The target is a cupin type-2 domain-containing protein from Actinomycetes, with this sequence: MRLVNHERNAMDLRTTPVHLGLGSRAKPVEGFTWDPEVLQAYSVAVAADGAEGRMVMIFDGDGLGDHWENHPAGDELVVCLSGSVTITRDVDGVPDRVLLGPGEATINPAGVWHVVDMQGPTSALAITATLGTDHRPRTDTRPTERVGTPSPEQTP

The starting design is a 65-residue minibinder: GLSYLGRFYFLLSYIQDYADLVATGKATEADERRFNRGLERNLDDEEKRERFRRRMREFREEVRR

The two are predicted to dock like this:
């Protein structure tokens, strides 16, 4: 029996994202950080997947979102794992809000601007088609402190 | 929370687009300007911006070989 092999097949999605690619393949992105060398290497490795590629990550956070986001390449699935997630979407100038508790999920449609608020310590999973992602500042609310984990490798 | 991620996804997206154009020899000056504008929008620290610019210059040289 090889006891060590069990740990090698488990990854922490806070520090090791999973890339979902063509052919229904799933591949952990080992050693992922938001550093330029790592991002460039990742981009080359997954280039063949194009707009179909998705990144799976868990994010921790607390507080109001400071930017609207838009993922034009595909729909985004957001799942609340613990705490509380409020997603506000701008649907043709009309706000559409959803509150997620643990185990609940919502889909941010491709091309729809949205912002995420977390009411207290919260963990969420996102499955995102990241190609072409854009963002803009949210002028109605600005956090006074940084919220969430900015990088899997930069936060202990 | 995900607003931090939006900036990082934005950087990833710009690196994905630009790196592919460099790797296939199709990168234009307009593509490079778009890449640089993306850095300016998302990183307000010049040292961080220069790290990304330097990596892409190195990559362009690697591809030429």
């Amino acid at each position: 029996m090889r006891l060590v092999n069990h740990e090698r097949n488990a990854m922490d999605l806070r520090t090791t994202p999973v890339h979902l690619g063509l052919g229904s393949r799933a591949k952990p992105v080992e050693g992922f950080t938001w550093d330029p060398e790592v991002l460039q290497a990742y981009s080359v490795a997954v280039a063949a997947d194009g707009a179909e590629g998705r990144m799976v990550m868990i994010f921790d956070g607390d507080g109001l979102g400071d930017h609207w986001e838009n993922h034009p390449a595909g729909d985004e699935l957001v799942v609340c794992l613990s705490g509380s997630v409020t997603i506000t979407r701008d649907v043709d100038g009309v706000p559409d809000r959803v509150l997620l508790g643990p185990g609940e999920a919502t889909i941010n449609p491709a091309g729809v601007w949205h912002v995420v608020d977390m009411q207290g310590p919260t963990s969420a999973l996102a499955i995102t088609a990241t190609l072409g992602t854009d963002h803009r500042p949210r002028t109605d609310t600005r956090p006074t402190e940084r919220v969430g984990t900015p990088s899997p490798e930069q936060t202990p | 929370g995900l607003s931090y991620l939006g900036r990082f996804y934005f950087l990833l997206s710009y690196i994905q687009d630009y790196a592919d154009l460099v790797a296939t020899g199709k990168a234009t000056e307009a593509d490079e300007r778009r890449f640089n504008r993306g850095l300016e929008r998302n990183l307000d620290d010049e040292e961080k911006r220069e790290r990304f610019r330097r990596r892409m210059r190195e990559f362009r040289e690697e591809v030429r070989r």

The site has two main parts. One is a target helix bearing Pro36, Glu37, Leu39, Gln40, Ser43 and Val44, preceded by Trp34 and Asp35, which offers a hydrophobic surface with an acidic edge. The other is the largely loop-like target segment from Thr130 to His135. The binder's first helix spans both parts, its second reaches target His135, and its third lies against the target helix. Every structure and every effect on binding described here is computed rather than measured.

The first step changes Arg51 to Met in the binder's third helix, where the arginine forms salt bridges with target Asp35 and Glu37 and rests on Pro36. The variant is predicted to bind worse, and the starting design remains the current lead. No reliable model of the complex emerges, but methionine keeps a long side chain without the charge, so the acidic edge probably loses a useful partner.

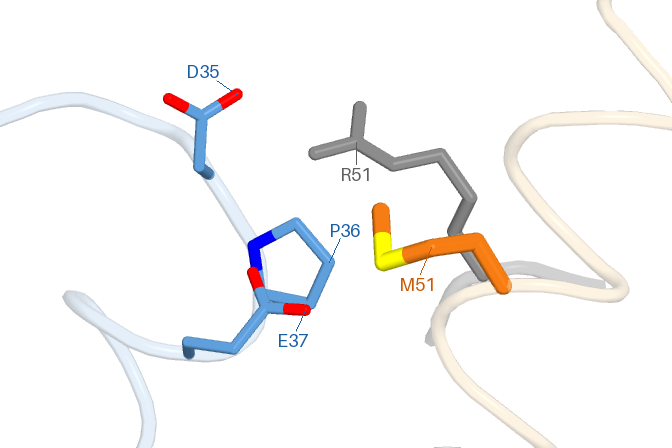
Arg51 to Met, overlaid on the earlier pose near target Asp35, Pro36 and Glu37, with the old side chain gray, the new one orange and target residues blue. Only one of the repeated predictions is pictured each time, with dashes for its possible hydrogen bonds; a bond that most other predictions lack is treated as absent in the text.

The next step pairs Tyr4 to His with Gln16 to Tyr in the first helix. Tyr4 has no stable contact, while Gln16 lies against target Ser43. Predicted binding is worse, and the binder cannot be placed with confidence. An aromatic ring may be too bulky at position 16, although the two effects cannot be separated.

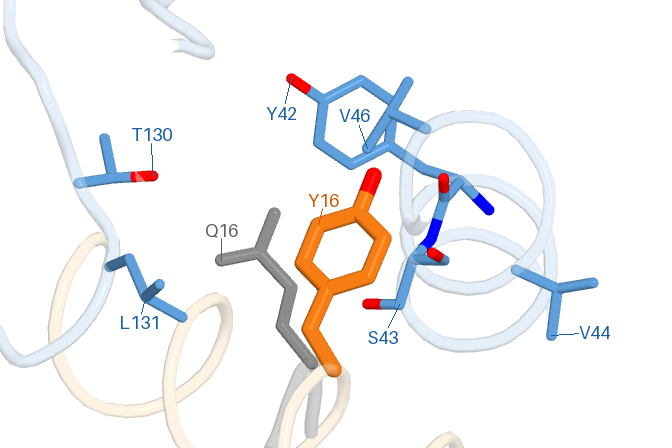
Gln16 to Tyr, overlaid on the earlier pose near target Tyr42, Ser43, Thr130 and Leu131.

Arg7 to Lys and Phe10 to Ile also alter the first helix. Arg7 grazes target His67 and His135, and Phe10 sits against target Asp134 and His135. This variant is predicted to bind better and becomes the current lead. Lys7 brushes only His67, and Ile10 keeps the partners of the phenylalanine. A compact hydrophobic group may fit this polar stretch more easily, but the contacts change too little to explain the gain.

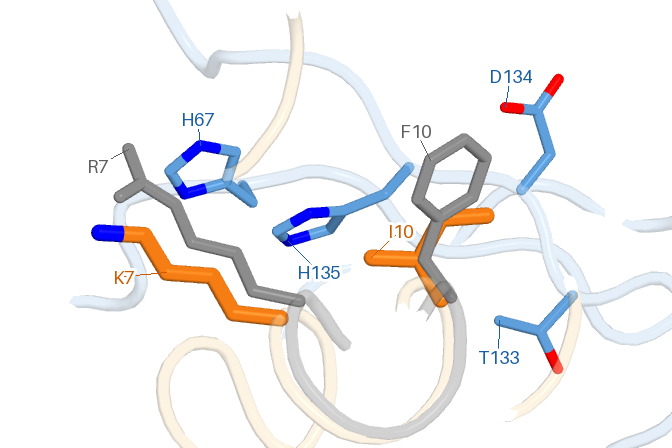
Phe10 to Ile and Arg7 to Lys, with target His67, Thr133, Asp134 and His135.

Gly1 to Met is then combined with Gln16 to His. Gly1 has no regular partner, whereas Gln16 in the current lead touches target Ser43 and Leu131 and hydrogen-bonds to Thr130. The pair is predicted to bind far worse, with no dependable pose. Possibly the rigid imidazole cannot reproduce the hydrogen bond of the flexible amide, though Met1 may contribute.

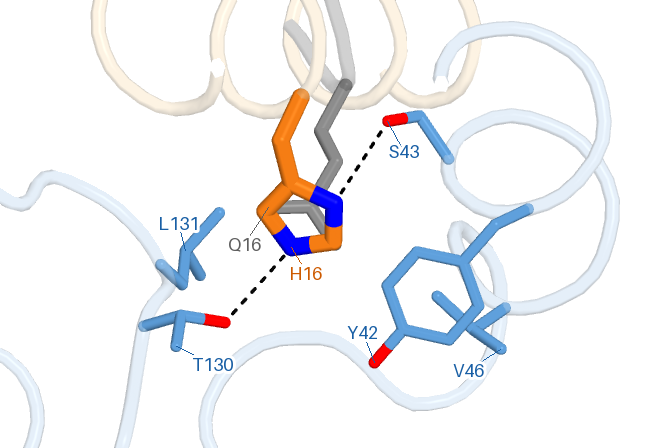
Gln16 to His among target Tyr42, Ser43, Thr130 and Leu131.

In the second helix, Arg41 to Glu reverses the charge of a residue that hydrogen-bonds to the backbone of target His135. The prediction is for worse binding. Glu41 only skims His135, and binder Leu2 trades target Phe59, Val116 and Met118 for Asp66. A carboxylate cannot donate a hydrogen bond to a backbone carbonyl, which may account for the loss.

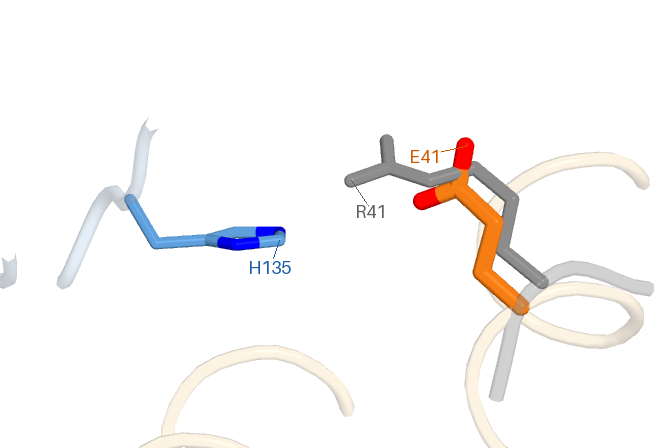
Arg41 to Glu beside target His135, with the old binder overlaid on the new pose.

Gln16 to Tyr returns, now with Phe59 to Tyr. Gln16 contacts target Ser43, Thr130 and Leu131, and the binder's Phe59, in the third helix, covers target Gln40 and Val44. Binding is predicted to be far worse, and the arrangement of the complex is uncertain. Every variant with a ring at position 16 has lost ground, which suggests a preference for glutamine, although each carries a second substitution.

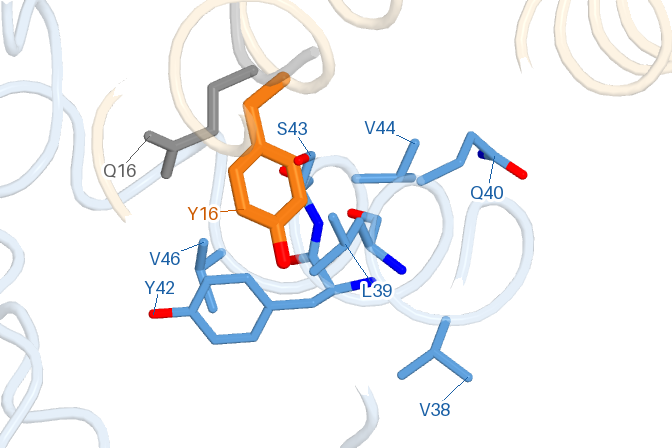
Gln16 to Tyr, overlaid on the earlier pose near target Leu39, Tyr42, Ser43 and Val46.

Phe52 to Asp replaces a third-helix ring that rests on target Pro36 and Leu39. The variant is predicted to bind far worse. It yields no trustworthy pose, but a likely cause is the cost of stripping water from a charged group against a nonpolar patch, close to the like charges of target Asp35 and Glu37.

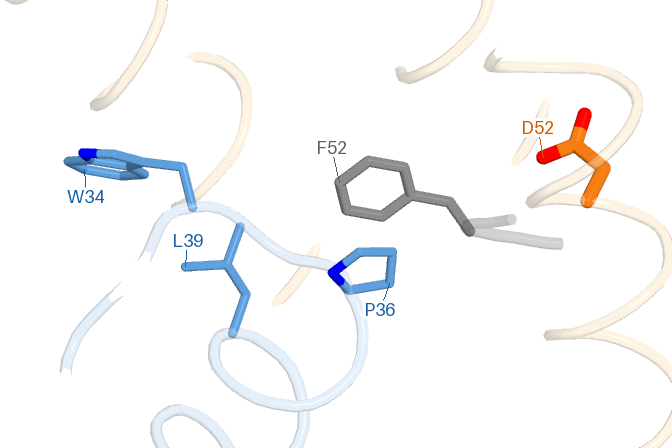
Phe52 to Asp, overlaid on the earlier pose near target Trp34, Pro36 and Leu39.

Leu2 to Met and Arg55 to Tyr act at opposite ends of the chain. Leu2 touches target Phe59, Val116 and Met118, while Arg55 lies along target Pro36, Glu37 and Gln40 and hydrogen-bonds to Gln40. Together they give far worse predicted binding and no well-defined complex. Losing a flexible, positive side chain beside Glu37 is a plausible cause, but it is not tested alone.

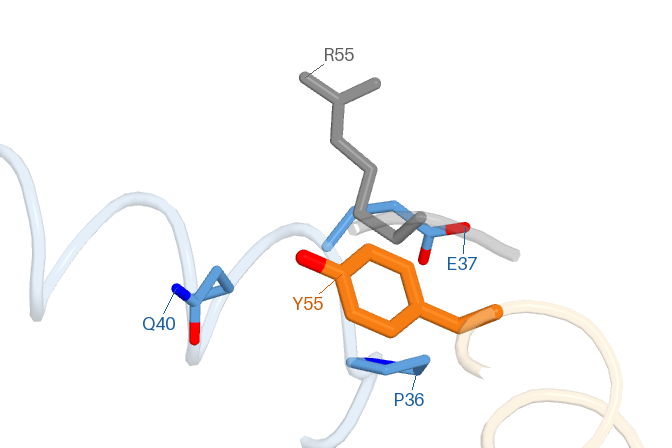
Arg55 to Tyr with target Pro36, Glu37 and Gln40.

Phe52 to Tyr adds just a hydroxyl to the ring that meets target Pro36 and Leu39. This design is predicted to bind worse, a smaller penalty than with aspartate. Its pose is unresolved, but the result suggests that extra polarity or length is unwelcome here even when the ring stays.

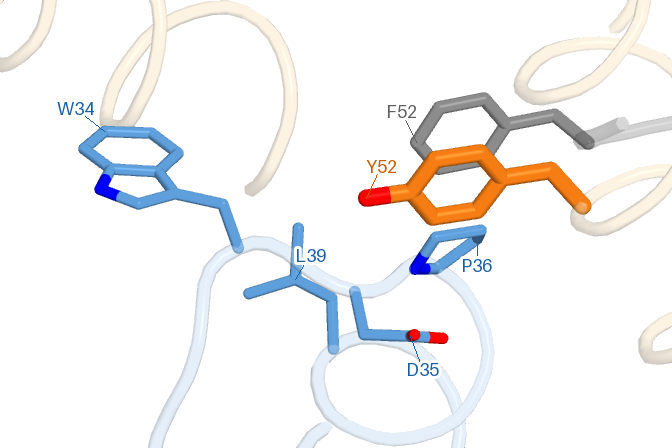
Phe52 to Tyr with target Trp34, Asp35, Pro36 and Leu39.

Phe52 to Leu exchanges the same ring, on target Pro36 and Leu39, for a smaller aliphatic group. The variant is predicted to bind far better and takes over as the current lead. Leu52 contacts target Pro36, Glu37 and Gln40, and its backbone hydrogen-bonds to Gln40. The binder shifts, bringing Leu11 onto target Pro36 and Asp17 into a hydrogen bond with the backbone of target Gly132, while Ser3 loses its bond to target Asp66. Position 52 appears to need a nonpolar side chain small enough to let the helices settle together.

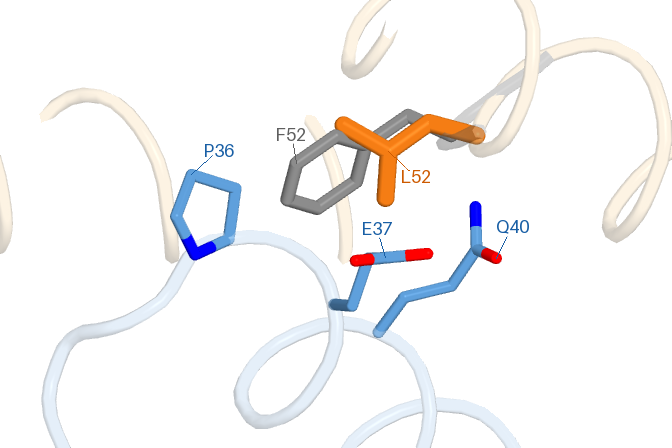
Phe52 to Leu near target Pro36, Glu37 and Gln40, with the old binder overlaid on the new pose.

The following step couples Leu2 to Thr with Leu52 to Tyr. Leu2 now has no lasting contact, while Leu52 holds target Pro36, Glu37 and Gln40. Far worse binding is predicted, with no secure placement of the binder. The earlier tyrosine result points to position 52, although Thr2 cannot be excluded.

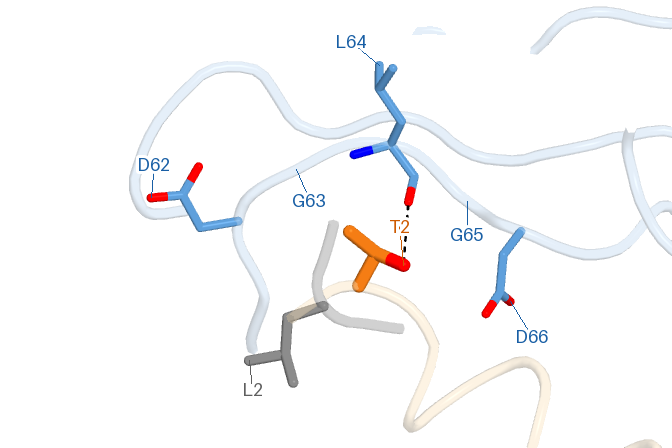
Leu2 to Thr beside the target stretch from Asp62 to Asp66.

Tyr4 to His is next joined by Ala19 to Arg. Tyr4 makes only glancing contact with target Asp60, Gly61 and Asp62, and Ala19, farther along the first helix, sits against target Ser43. The combination is predicted to bind far worse. No clear pose shows why, but a space that suits a methyl group may have no room for arginine.

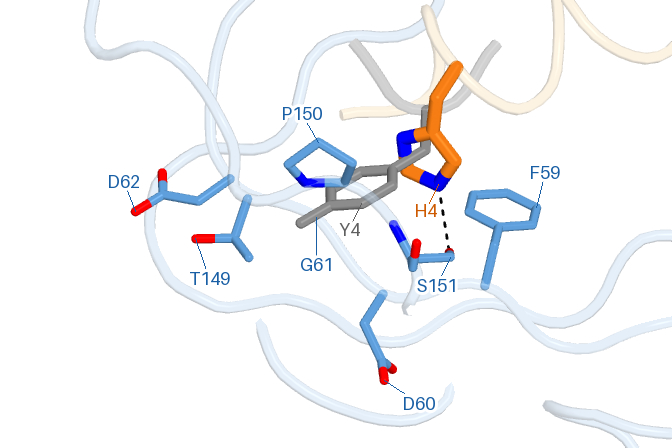
Tyr4 to His near target Phe59, Asp60, Gly61 and Asp62.

Ile15 to Thr and Lys48 to Met change the first and third helices. Ile15 presses on target Leu39 and Gln40, while Lys48 forms a salt bridge with target Asp35 and touches Pro36. Predicted binding is far worse. In a shifted pose, Thr15 keeps only Leu39, Met48 has no steady partner, and binder Leu11 leaves Pro36. Both reduced hydrophobic packing and the missing charge pair could contribute.

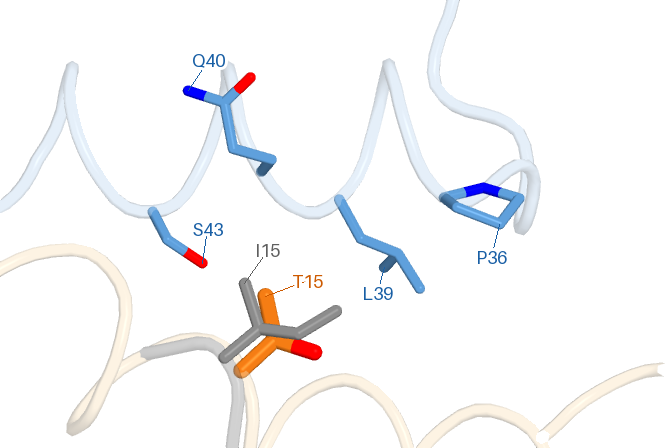
Ile15 to Thr with target Pro36, Leu39, Gln40 and Ser43.

Val22 to Ala trims a first-helix residue that has no persistent contact with the target. The variant is predicted to bind far worse. Ala22 has no partner either, and the only added contact is between binder Ser13 and target Thr133, so the interface does not explain the result. Valine may help support the binder's own fold.

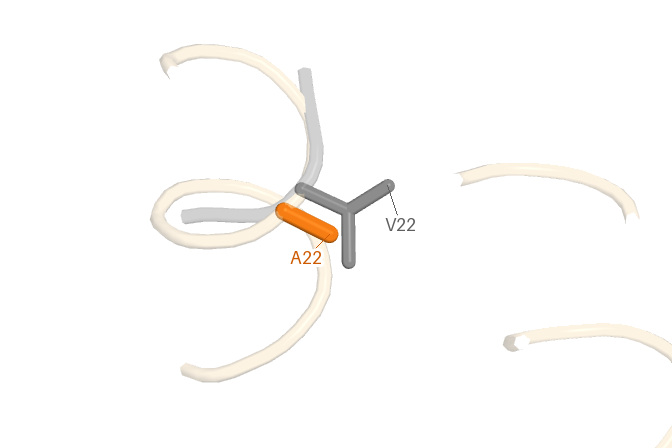
Val22 to Ala, with no target residue close enough to be drawn.

Asp20 to Leu comes with Arg55 to Lys. In the current lead, Asp20 in the first helix touches target Leu131 and Arg55 rests on target Gln40. The pair is predicted to bind worse. Leu20 keeps Leu131 and adds target Gly50, but Lys55 scarcely reaches target Glu37 and Gln40, and binder Gln16 loses Leu131. The looser contacts may outweigh the added nonpolar surface.

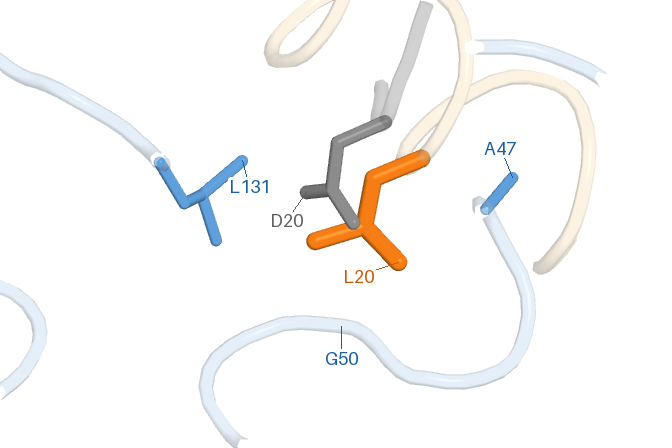
Asp20 to Leu with target Ala47, Gly50 and Leu131.

Lys7 to Arg restores a starting residue, and Phe8 to Met changes its neighbor. Lys7 has no stable contact, and Phe8 leans on target Trp34. Predicted to bind better, this variant becomes the current lead. Arg7 stays free of the target, while Met8 reaches Pro36 and Leu39 as well as Trp34. The pose shifts, and binder Tyr4 gains a hydrogen bond to the Trp34 backbone while Gln16 loses some packing. Flexible methionine may follow this hydrophobic surface better than a flat ring, though its effect is not isolated.

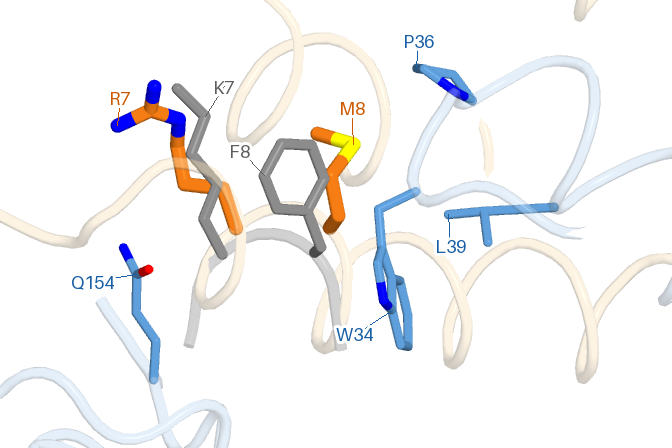
Phe8 to Met and Lys7 to Arg, with target Trp34, Pro36 and Leu39.

Asp20 to Glu lengthens the acidic side chain that lies against target Leu131. Predicted binding is about the same, so the current lead keeps aspartate. Glu20 still touches Leu131, and new contacts from binder Tyr9 to target His135 and binder Ala23 to target Ala47 bring no clear benefit. The position seems to have room for the extra methylene.

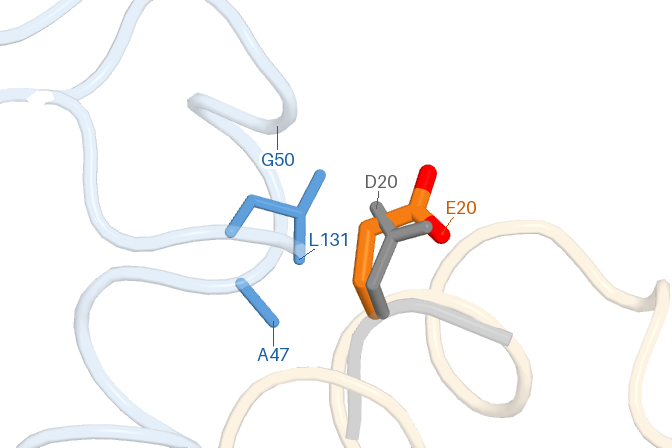
Asp20 to Glu with target Ala47, Gly50 and Leu131.

Ile15 to Tyr puts a ring where isoleucine meets target Leu39 and Gln40. The design is predicted to bind far worse. Tyr15 keeps both partners, touches target Pro36 and hydrogen-bonds to its backbone, while binder Leu2 loses target Asp66. These contacts do not account for so large a loss. The ring may strain the packing between helices, and a longer list of contacts need not mean a better fit.

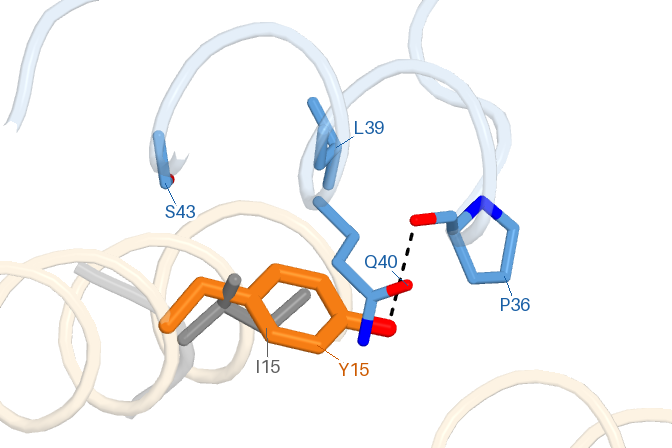
Ile15 to Tyr with target Pro36, Leu39, Gln40 and Ser43.

Leu11 to Ile moves the branch point of a first-helix side chain resting on target Pro36. Predicted binding is essentially unchanged, and leucine is retained. Ile11 still meets Pro36, while binder Ala23 gains target Ala47 and binder Gln16 loses target Ser43. Either isomer apparently supplies enough nonpolar surface.

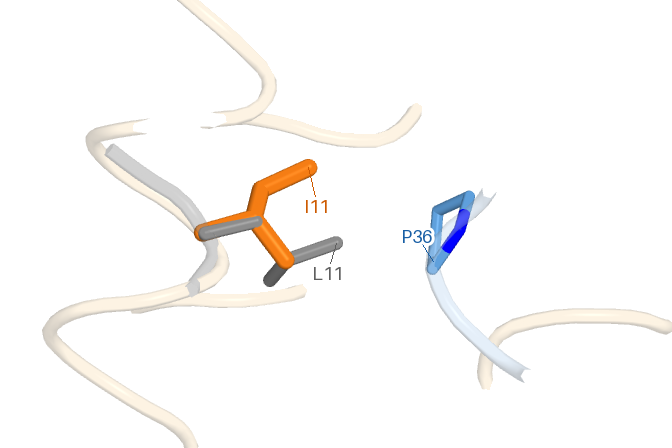
Leu11 to Ile beside target Pro36.

The best design of the series carries Phe8 to Met, Phe10 to Ile and Phe52 to Leu, with position 7 back at arginine. It is predicted to bind far better than the start, through a confidently modelled interface.

Its sequence is: GLSYLGRMYILLSYIQDYADLVATGKATEADERRFNRGLERNLDDEEKRERLRRRMREFREEVRR

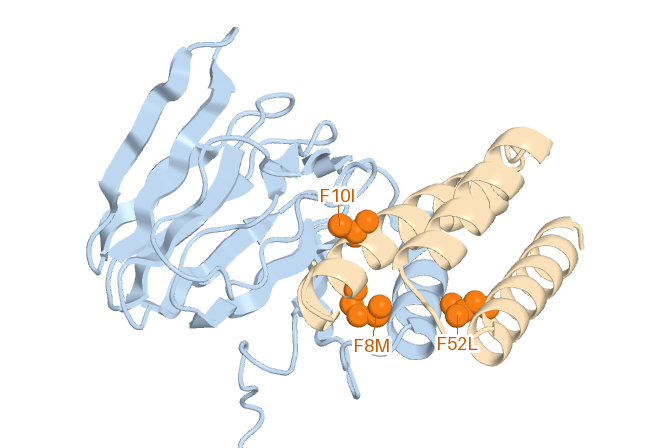
The whole final complex, with the target pale blue, the binder pale orange and the side chains that differ from the start as orange spheres.

Against this target, the predictions favor medium-sized, nonaromatic hydrophobic side chains over the surface formed by Trp34, Pro36, Leu39 and Gln40. Leucine at binder position 52 is the clearest case, supported by isoleucine at 15, leucine or isoleucine at 11 and, from a paired step, methionine at 8. At the edge of this patch they favor positive charge, with binder Arg51 facing target Glu37 and, less certainly, Lys48 facing target Asp35 and Arg55 lying along target Gln40.

Along the target segment from Thr130 to His135, the favored design uses hydrogen bonds from binder Gln16 to Thr130 and from binder Asp17 to the Gly132 backbone. Binder Ile10 rests on His135, either acidic residue serves at position 20, and arginine is preferred to glutamate at 41. The predictions argue against aspartate or an aromatic ring at 52, tyrosine at 15, loss of the charge at 51 and, on the evidence of paired substitutions, rings at 16 or 55 and a long charged side chain at 19. They also favor keeping binder Val22, even though it makes no steady contact with the target.